A phenylalanine on a loop of the Pseudomonas YcgL domain-containing protein marks the site studied here, where it meets two helices of a 67-residue minibinder. All structures are predictions, and effects on binding come from scoring those models, not from measurement.

Target sequence: MKFKAKVYFNHQQFRALAIPEDSSLDLQPREVQQWIGPKVTEGERELDTNEQLIGFDPQRVWDDFQKKGWSGFEITSRSEGIP

Starting binder sequence: SKYFFVDDLIRIMIKARAKEVGEVRKAMNETLKEPEERFKDKDFEVIKKRAKKIAEEVEKEIREANQ

Folding the sequences together gives this model.
């Protein structure tokens, strides 16, 4: 399944925050905003839950969107999400 | 490509660290420190090769922006 997300890429650490296309960073919980940091670049990406990507898990992002409305990742060979 | 997300992050981090062509190689090396620790060797070798290509693209973009 394909879906669109806003992705915030940290400038200094291998971490990213994905949120739904129709949301914004300032609507996220304060601890999430602080975790992704102040120096970020926003991009829109189309994600596919059927793709196996290096450092990123689109299925986890989709599930997180349904569960909590955002998805944060520390990016490794095995994409590590934050609760 | 299964690396497109990692590519995006590397490009963003290099551009954030380098404002001139002469800074790009250093920015790439700094950007690669964390993935060198966090990815398996085979994945990191691919990421490193892709980062070199991305750095060349960023250098070109900076040159063109100064014209």
């Amino acid at each position: 399944m394909k879906f669109k997300a806003k992705v915030y890429f940290n400038h200094q650490q291998f971490r990213a925050l994905a949120i739904p296309e129709d949301s914004s960073l300032d609507l996220q919980p304060r601890e999430v905003q602080q975790w992704i940091g102040p120096k970020v670049t926003e991009g829109e990406r189309e994600l596919d839950t059927n793709e196996q990507l290096i450092g990123f898990d689109p299925q986890r992002v989709w599930d997180d969107f349904q569960k909590k409305g955002w998805s944060g990742f520390e990016i490794t060979s095995r994409s590590e999400g934050i609760p | 490509s299964k690396y497109f997300f990692v590519d995006d992050l590397i490009r963003i981090m290099i551009k954030a660290r380098a404002k001139e062509v002469g800074e790009v190689r250093k920015a790439m090396n700094e950007t690669l420190k964390e993935p060198e620790e966090r990815f398996k060797d085979k994945d990191f070798e691919v990421i490193k090769k892709r980062a070199k290509k991305i750095a060349e693209e960023v250098e070109k973009e900076i040159r063109e922006a100064n014209q």

That phenylalanine, target F14, initially touches binder L9, M13, E34, P35 and F39. The binder's first helix also covers target strand residues V7 and F9, while its N-terminus lies along target loop residues L53 and I54. Each candidate carries one binder mutation and is compared with the parent sequence, the best design so far.

## Candidate 1: position 9

With L to R at position 9, predicted binding is far weaker. The leucine, in helix 1, rests against target F9 and F14, whereas the arginine variant cannot be placed reliably on the target. A charge is probably poorly accommodated between these aromatic rings.

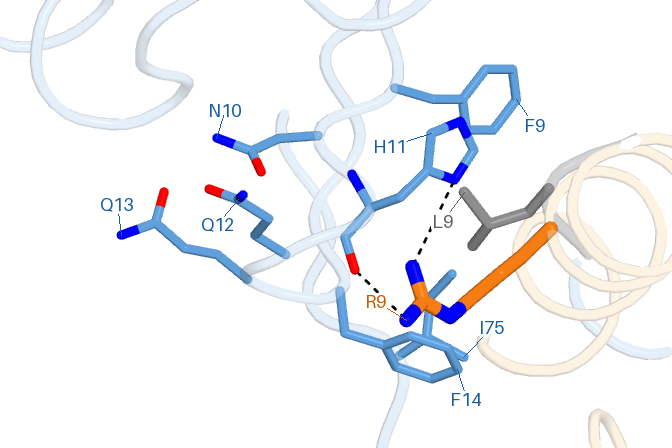
L to R at position 9, with the old side chain gray, the new one orange and target residues, including F9, F14 and I75, blue. Only one of the repeated predictions is pictured each time, with dashes for its possible hydrogen bonds; the text goes by what most predictions agree on, which may be fewer bonds.

## Candidate 2: position 43

Mutating D to M at position 43 is predicted to impair binding severely. The aspartate, in helix 3, only grazes target I54 and S77, yet methionine leaves the bound arrangement uncertain. Such marginal contacts do not explain the loss.

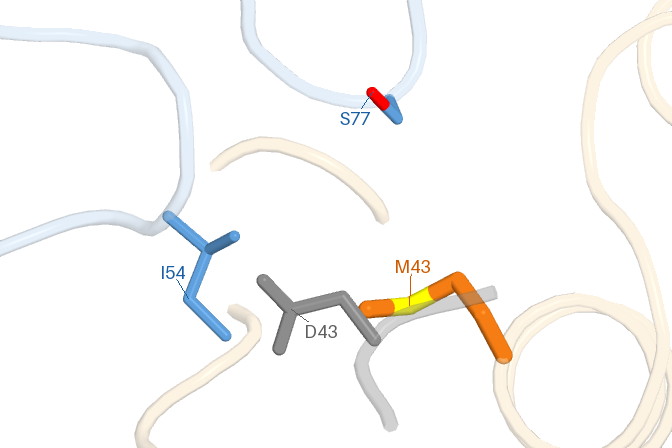
D to M at position 43, with target I54 and S77.

## Candidate 3: position 36

The modelled interaction gets stronger with E to R at position 36, and this candidate becomes the parent sequence. Neither residue makes a lasting target contact from its place in helix 2. The charge reversal may act through longer-range electrostatics or within the binder.

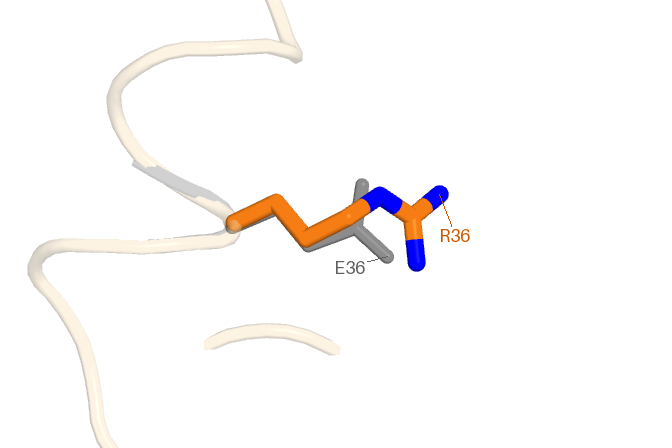
E to R at position 36, with no target residue near enough to draw.

## Candidate 4: position 35

A binder with P to A at position 35 is predicted to bind more tightly, and the mutation is kept. Both residues touch target F14. Binder I12 now reaches target H11, binder R38 meets target F14, and the backbone of binder E37 hydrogen-bonds to target R78, although binder E34 loses its bond to the F14 backbone. Removing proline, which disrupts helical hydrogen bonding, plausibly lets helix 2 settle better.

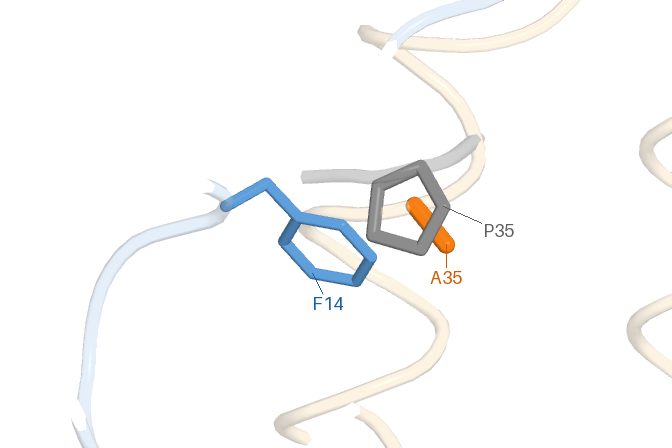
P to A at position 35, beside target F14.

## Candidate 5: position 6

The mutation V to M at position 6 is inferior by the score. Valine, in helix 1, contacts target I54, while methionine reaches target F14 instead. The short, branched side chain may be better shaped to hold the I54 loop.

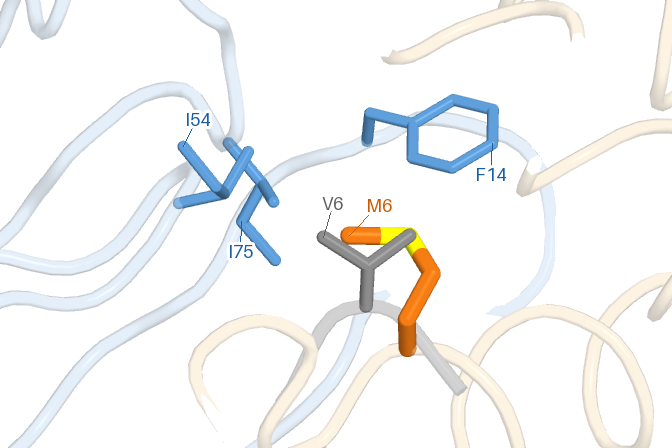
V to M at position 6, with target F14, I54 and I75.

## Candidate 6: position 9

Changing L to E at position 9 makes the modelled interaction much weaker. Leucine in this parent sequence touches target F9, F14 and I75, and glutamate yields no dependable complex. Since both charges fare badly, this spot appears to need a nonpolar side chain.

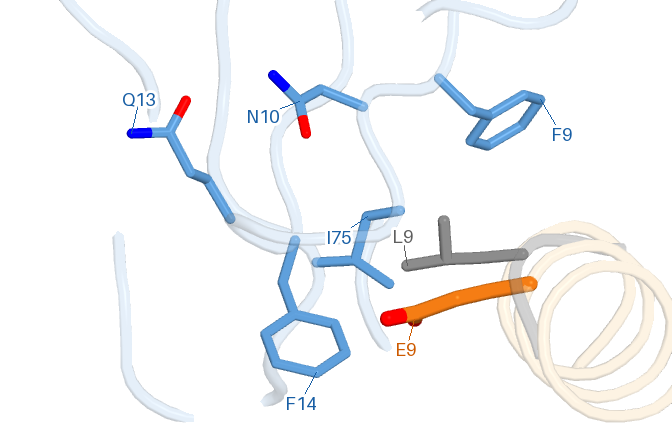
L to E at position 9, among target residues including F9, F14 and I75.

## Candidate 7: position 5

Predicted binding is essentially unchanged by F to W at position 5, so the parent sequence stays. Tryptophan keeps the contacts of this helix 1 position with target V7, F9 and F56, and adds target R45, L47 and L53. Touching more of the target brings no evident benefit here.

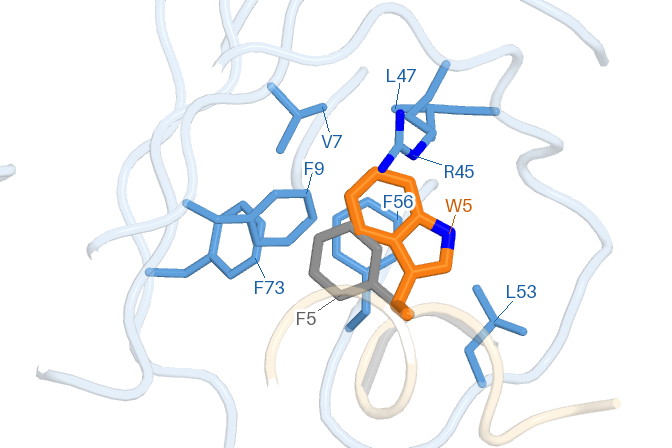
F to W at position 5, with target residues including V7, F9, R45, L47, L53 and F56.

## Candidate 8: position 36

With R to K at position 36, the design is predicted to bind more weakly. Arginine now brushes target R78, and the lysine backbone hydrogen-bonds to it. Despite some gains elsewhere, binder L9, M13 and A16 lose contact with target F9, Q12 and H11, respectively. Positive charge alone therefore seems insufficient to account for arginine's advantage.

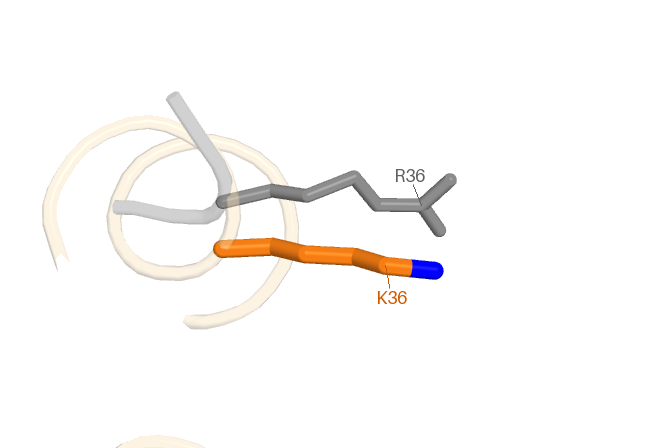
R to K at position 36, with no target residue within drawing range.

## Candidate 9: position 5

Predicted binding is far stronger with F to M at position 5, which joins the parent sequence. Methionine touches target V7, F9 and F56, just as phenylalanine does, so the contacts do not explain the gain. Its flexible chain may fit this hydrophobic patch better than either rigid aromatic side chain.

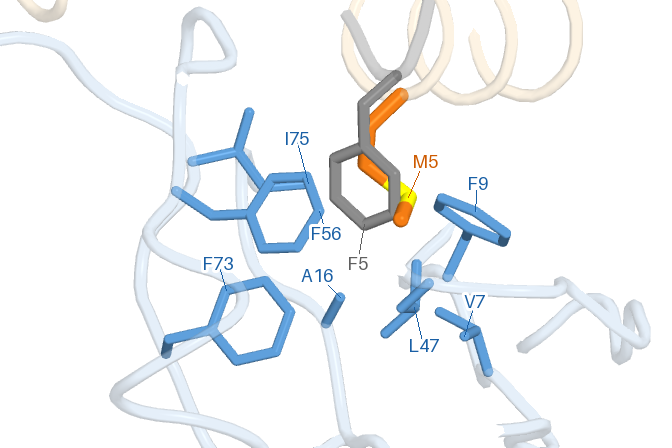
F to M at position 5, with target residues including V7, F9 and F56.

## Candidate 10: position 16

Mutating A to K at position 16 is predicted to impair binding. Both residues contact target H11 from helix 1, and new contacts appear between binder F4 and target F56 and between the binder R36 backbone and target R78. The cause is unclear, though a long, charged residue may suit the space beside the histidine less well.

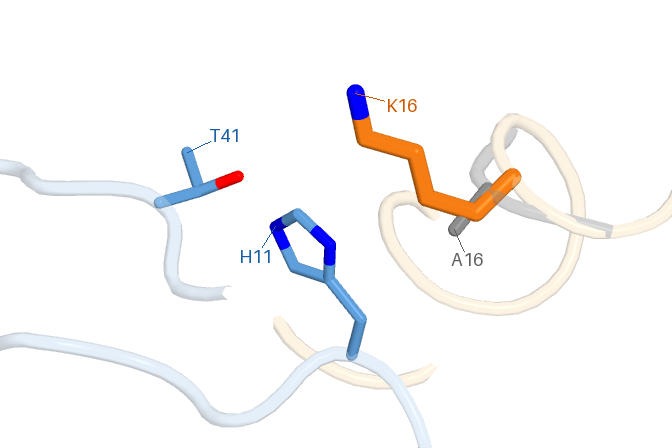
A to K at position 16, with target H11 and T41.

## Candidate 11: position 10

The candidate with I to W at position 10 is far inferior by the score. Isoleucine, in helix 1, leans on target F14, but with tryptophan the prediction finds no convincing placement. The bulky ring may crowd F14 or disturb the binder's own packing.

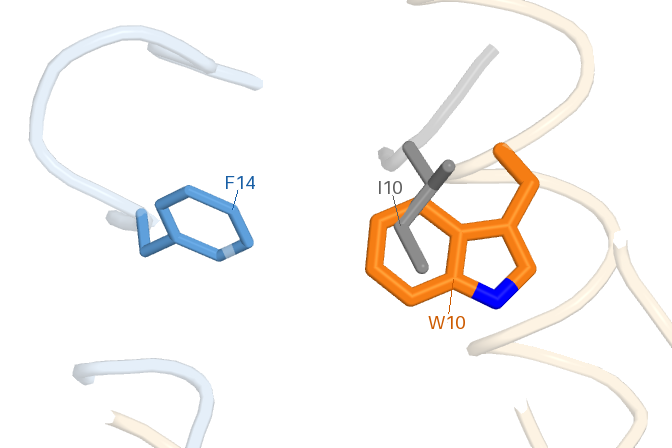
I to W at position 10, next to target F14.

## Candidate 12: position 40

The modelled interaction stays about the same with K to V at position 40, and the mutation is not retained. The loop lysine lies against target S77 and hydrogen-bonds to it through its backbone, whereas valine scarcely reaches it. These contacts seem to contribute little.

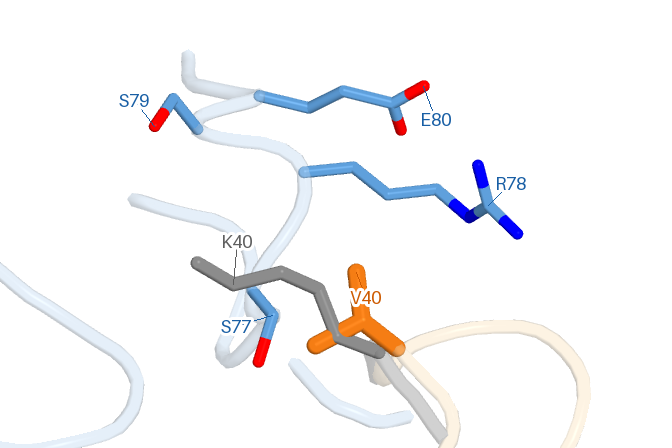
K to V at position 40, with target S77, R78, S79 and E80.

## Candidate 13: position 38

By the score, R to H at position 38 is level with the parent sequence, which is retained. Histidine preserves this helix 2 position's contact with target F14 and its backbone hydrogen bonds to target T76 and S77. It adds packing against target T76 and a backbone bond to target R78. Reliance on the backbone may explain the tolerance.

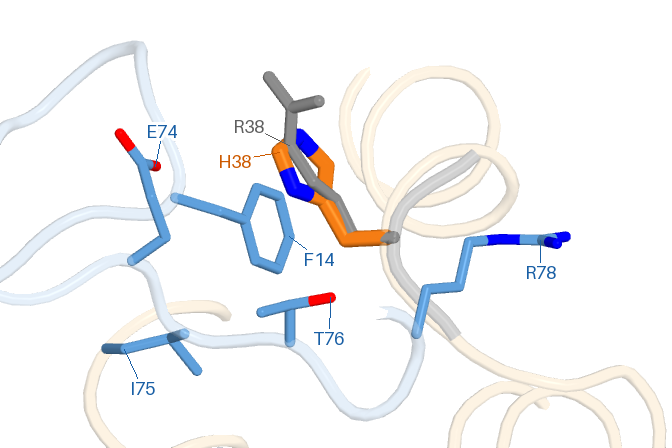
R to H at position 38, with target residues including F14, T76 and R78.

## Candidate 14: position 8

Predicted binding is weaker after D to F at position 8. This helix 1 position still touches target F9 and gains target G43, but its salt bridge to target R45 disappears. Binder M13 also loses target H11. The added nonpolar contact apparently cannot replace the charge pair.

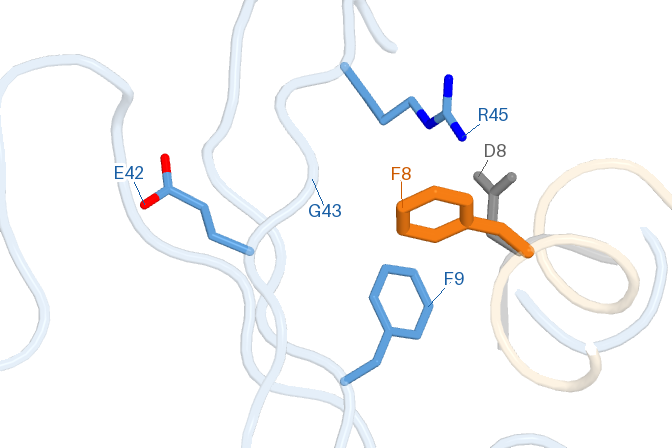
D to F at position 8, with target F9, E42, G43 and R45.

## Candidate 15: position 17

The modelled interaction gets much weaker with R to K at position 17. Arginine, in helix 1, lightly touches target Q12. Lysine has no consistent target contact, and binder M13 loses Q12 as well. Arginine may help position this part of the helix, but these small changes hardly explain so large an effect.

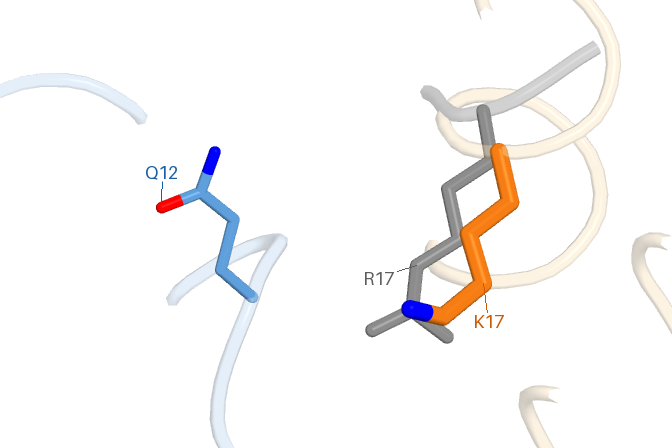
R to K at position 17, near target Q12.

## Candidate 16: position 43

The design with D to L at position 43 is predicted to bind more weakly. In this parent sequence, aspartate contacts target I54 and hydrogen-bonds to target S77. Leucine keeps only the I54 contact, while binder F39 and K40 lose their packing against I54 and S77, respectively. Together with the methionine result, this suggests that a small polar group helps organize the adjacent binder loop.

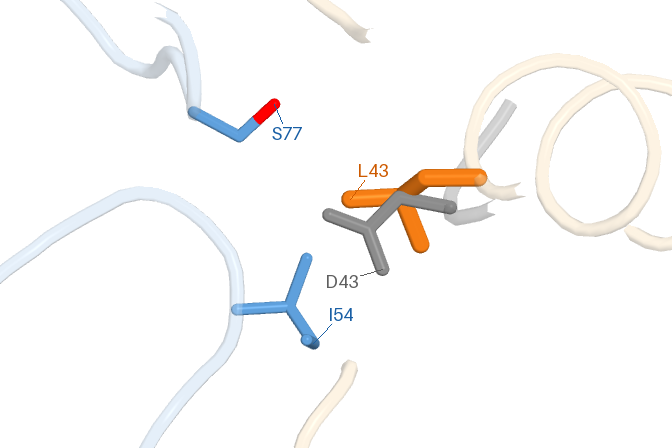
D to L at position 43, with target I54 and S77.

## Candidate 17: position 3

Changing Y to I at position 3 is predicted to impair binding greatly. Either residue touches target I54 from the N-terminal loop. However, binder K2, L9 and M13 lose packing against target I54, F9 and Q12, respectively, while binder L9 gains target H11 and binder V46 gains target I54. The tyrosine may help set the alignment of helix 1.

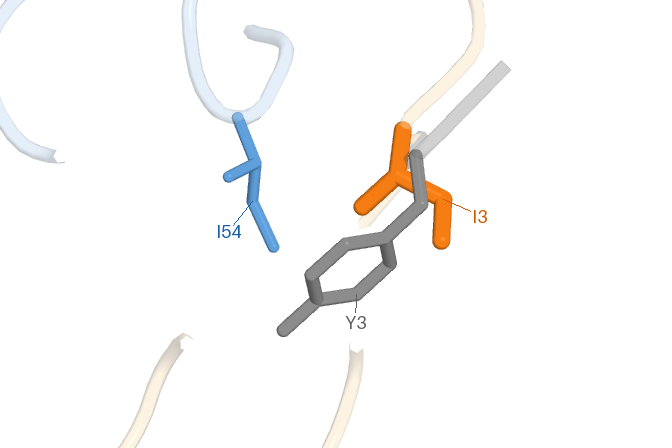
Y to I at position 3, beside target I54.

## The resulting design and the target's preferences

The best design is candidate 9, which is predicted to bind far more tightly than the starting binder. It combines F to M at position 5, P to A at position 35 and E to R at position 36.

Final binder sequence: SKYFMVDDLIRIMIKARAKEVGEVRKAMNETLKEARERFKDKDFEVIKKRAKKIAEEVEKEIREANQ

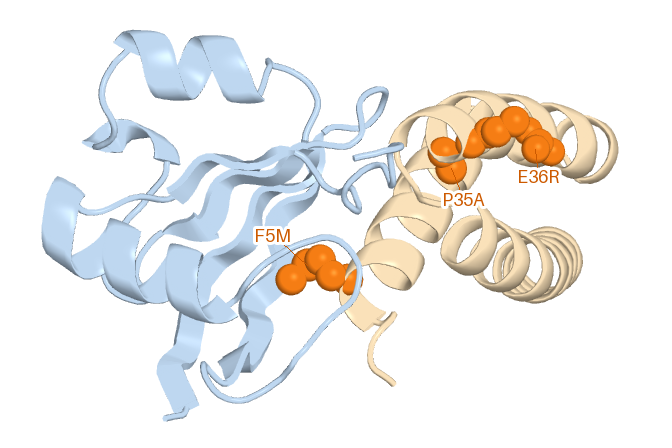
The final complex, with the target pale blue, the binder pale orange and side chains that differ from the start as orange spheres.

The predictions favor a nonpolar helix face against target F9 and F14, with leucine at binder position 9, isoleucine at 10 and flexible methionine at 5, where it also meets target V7 and F56. Binder I12, M13 and F39 extend this surface, though none is varied here. Binder Y3 and V6 are preferred against target I54. Around this center, the models favor binder D8 paired with target R45, binder D43 bonded to target S77, alanine at positions 16 and 35, and arginine over lysine at 17 and 36, despite little direct contact. Positions 38 and 40 tolerate the replacements tried.

The predictions argue against charge at binder position 9, larger side chains at 6, 10 and 16, proline at 35, isoleucine at 3, and hydrophobic replacements for the aspartates at 8 and 43.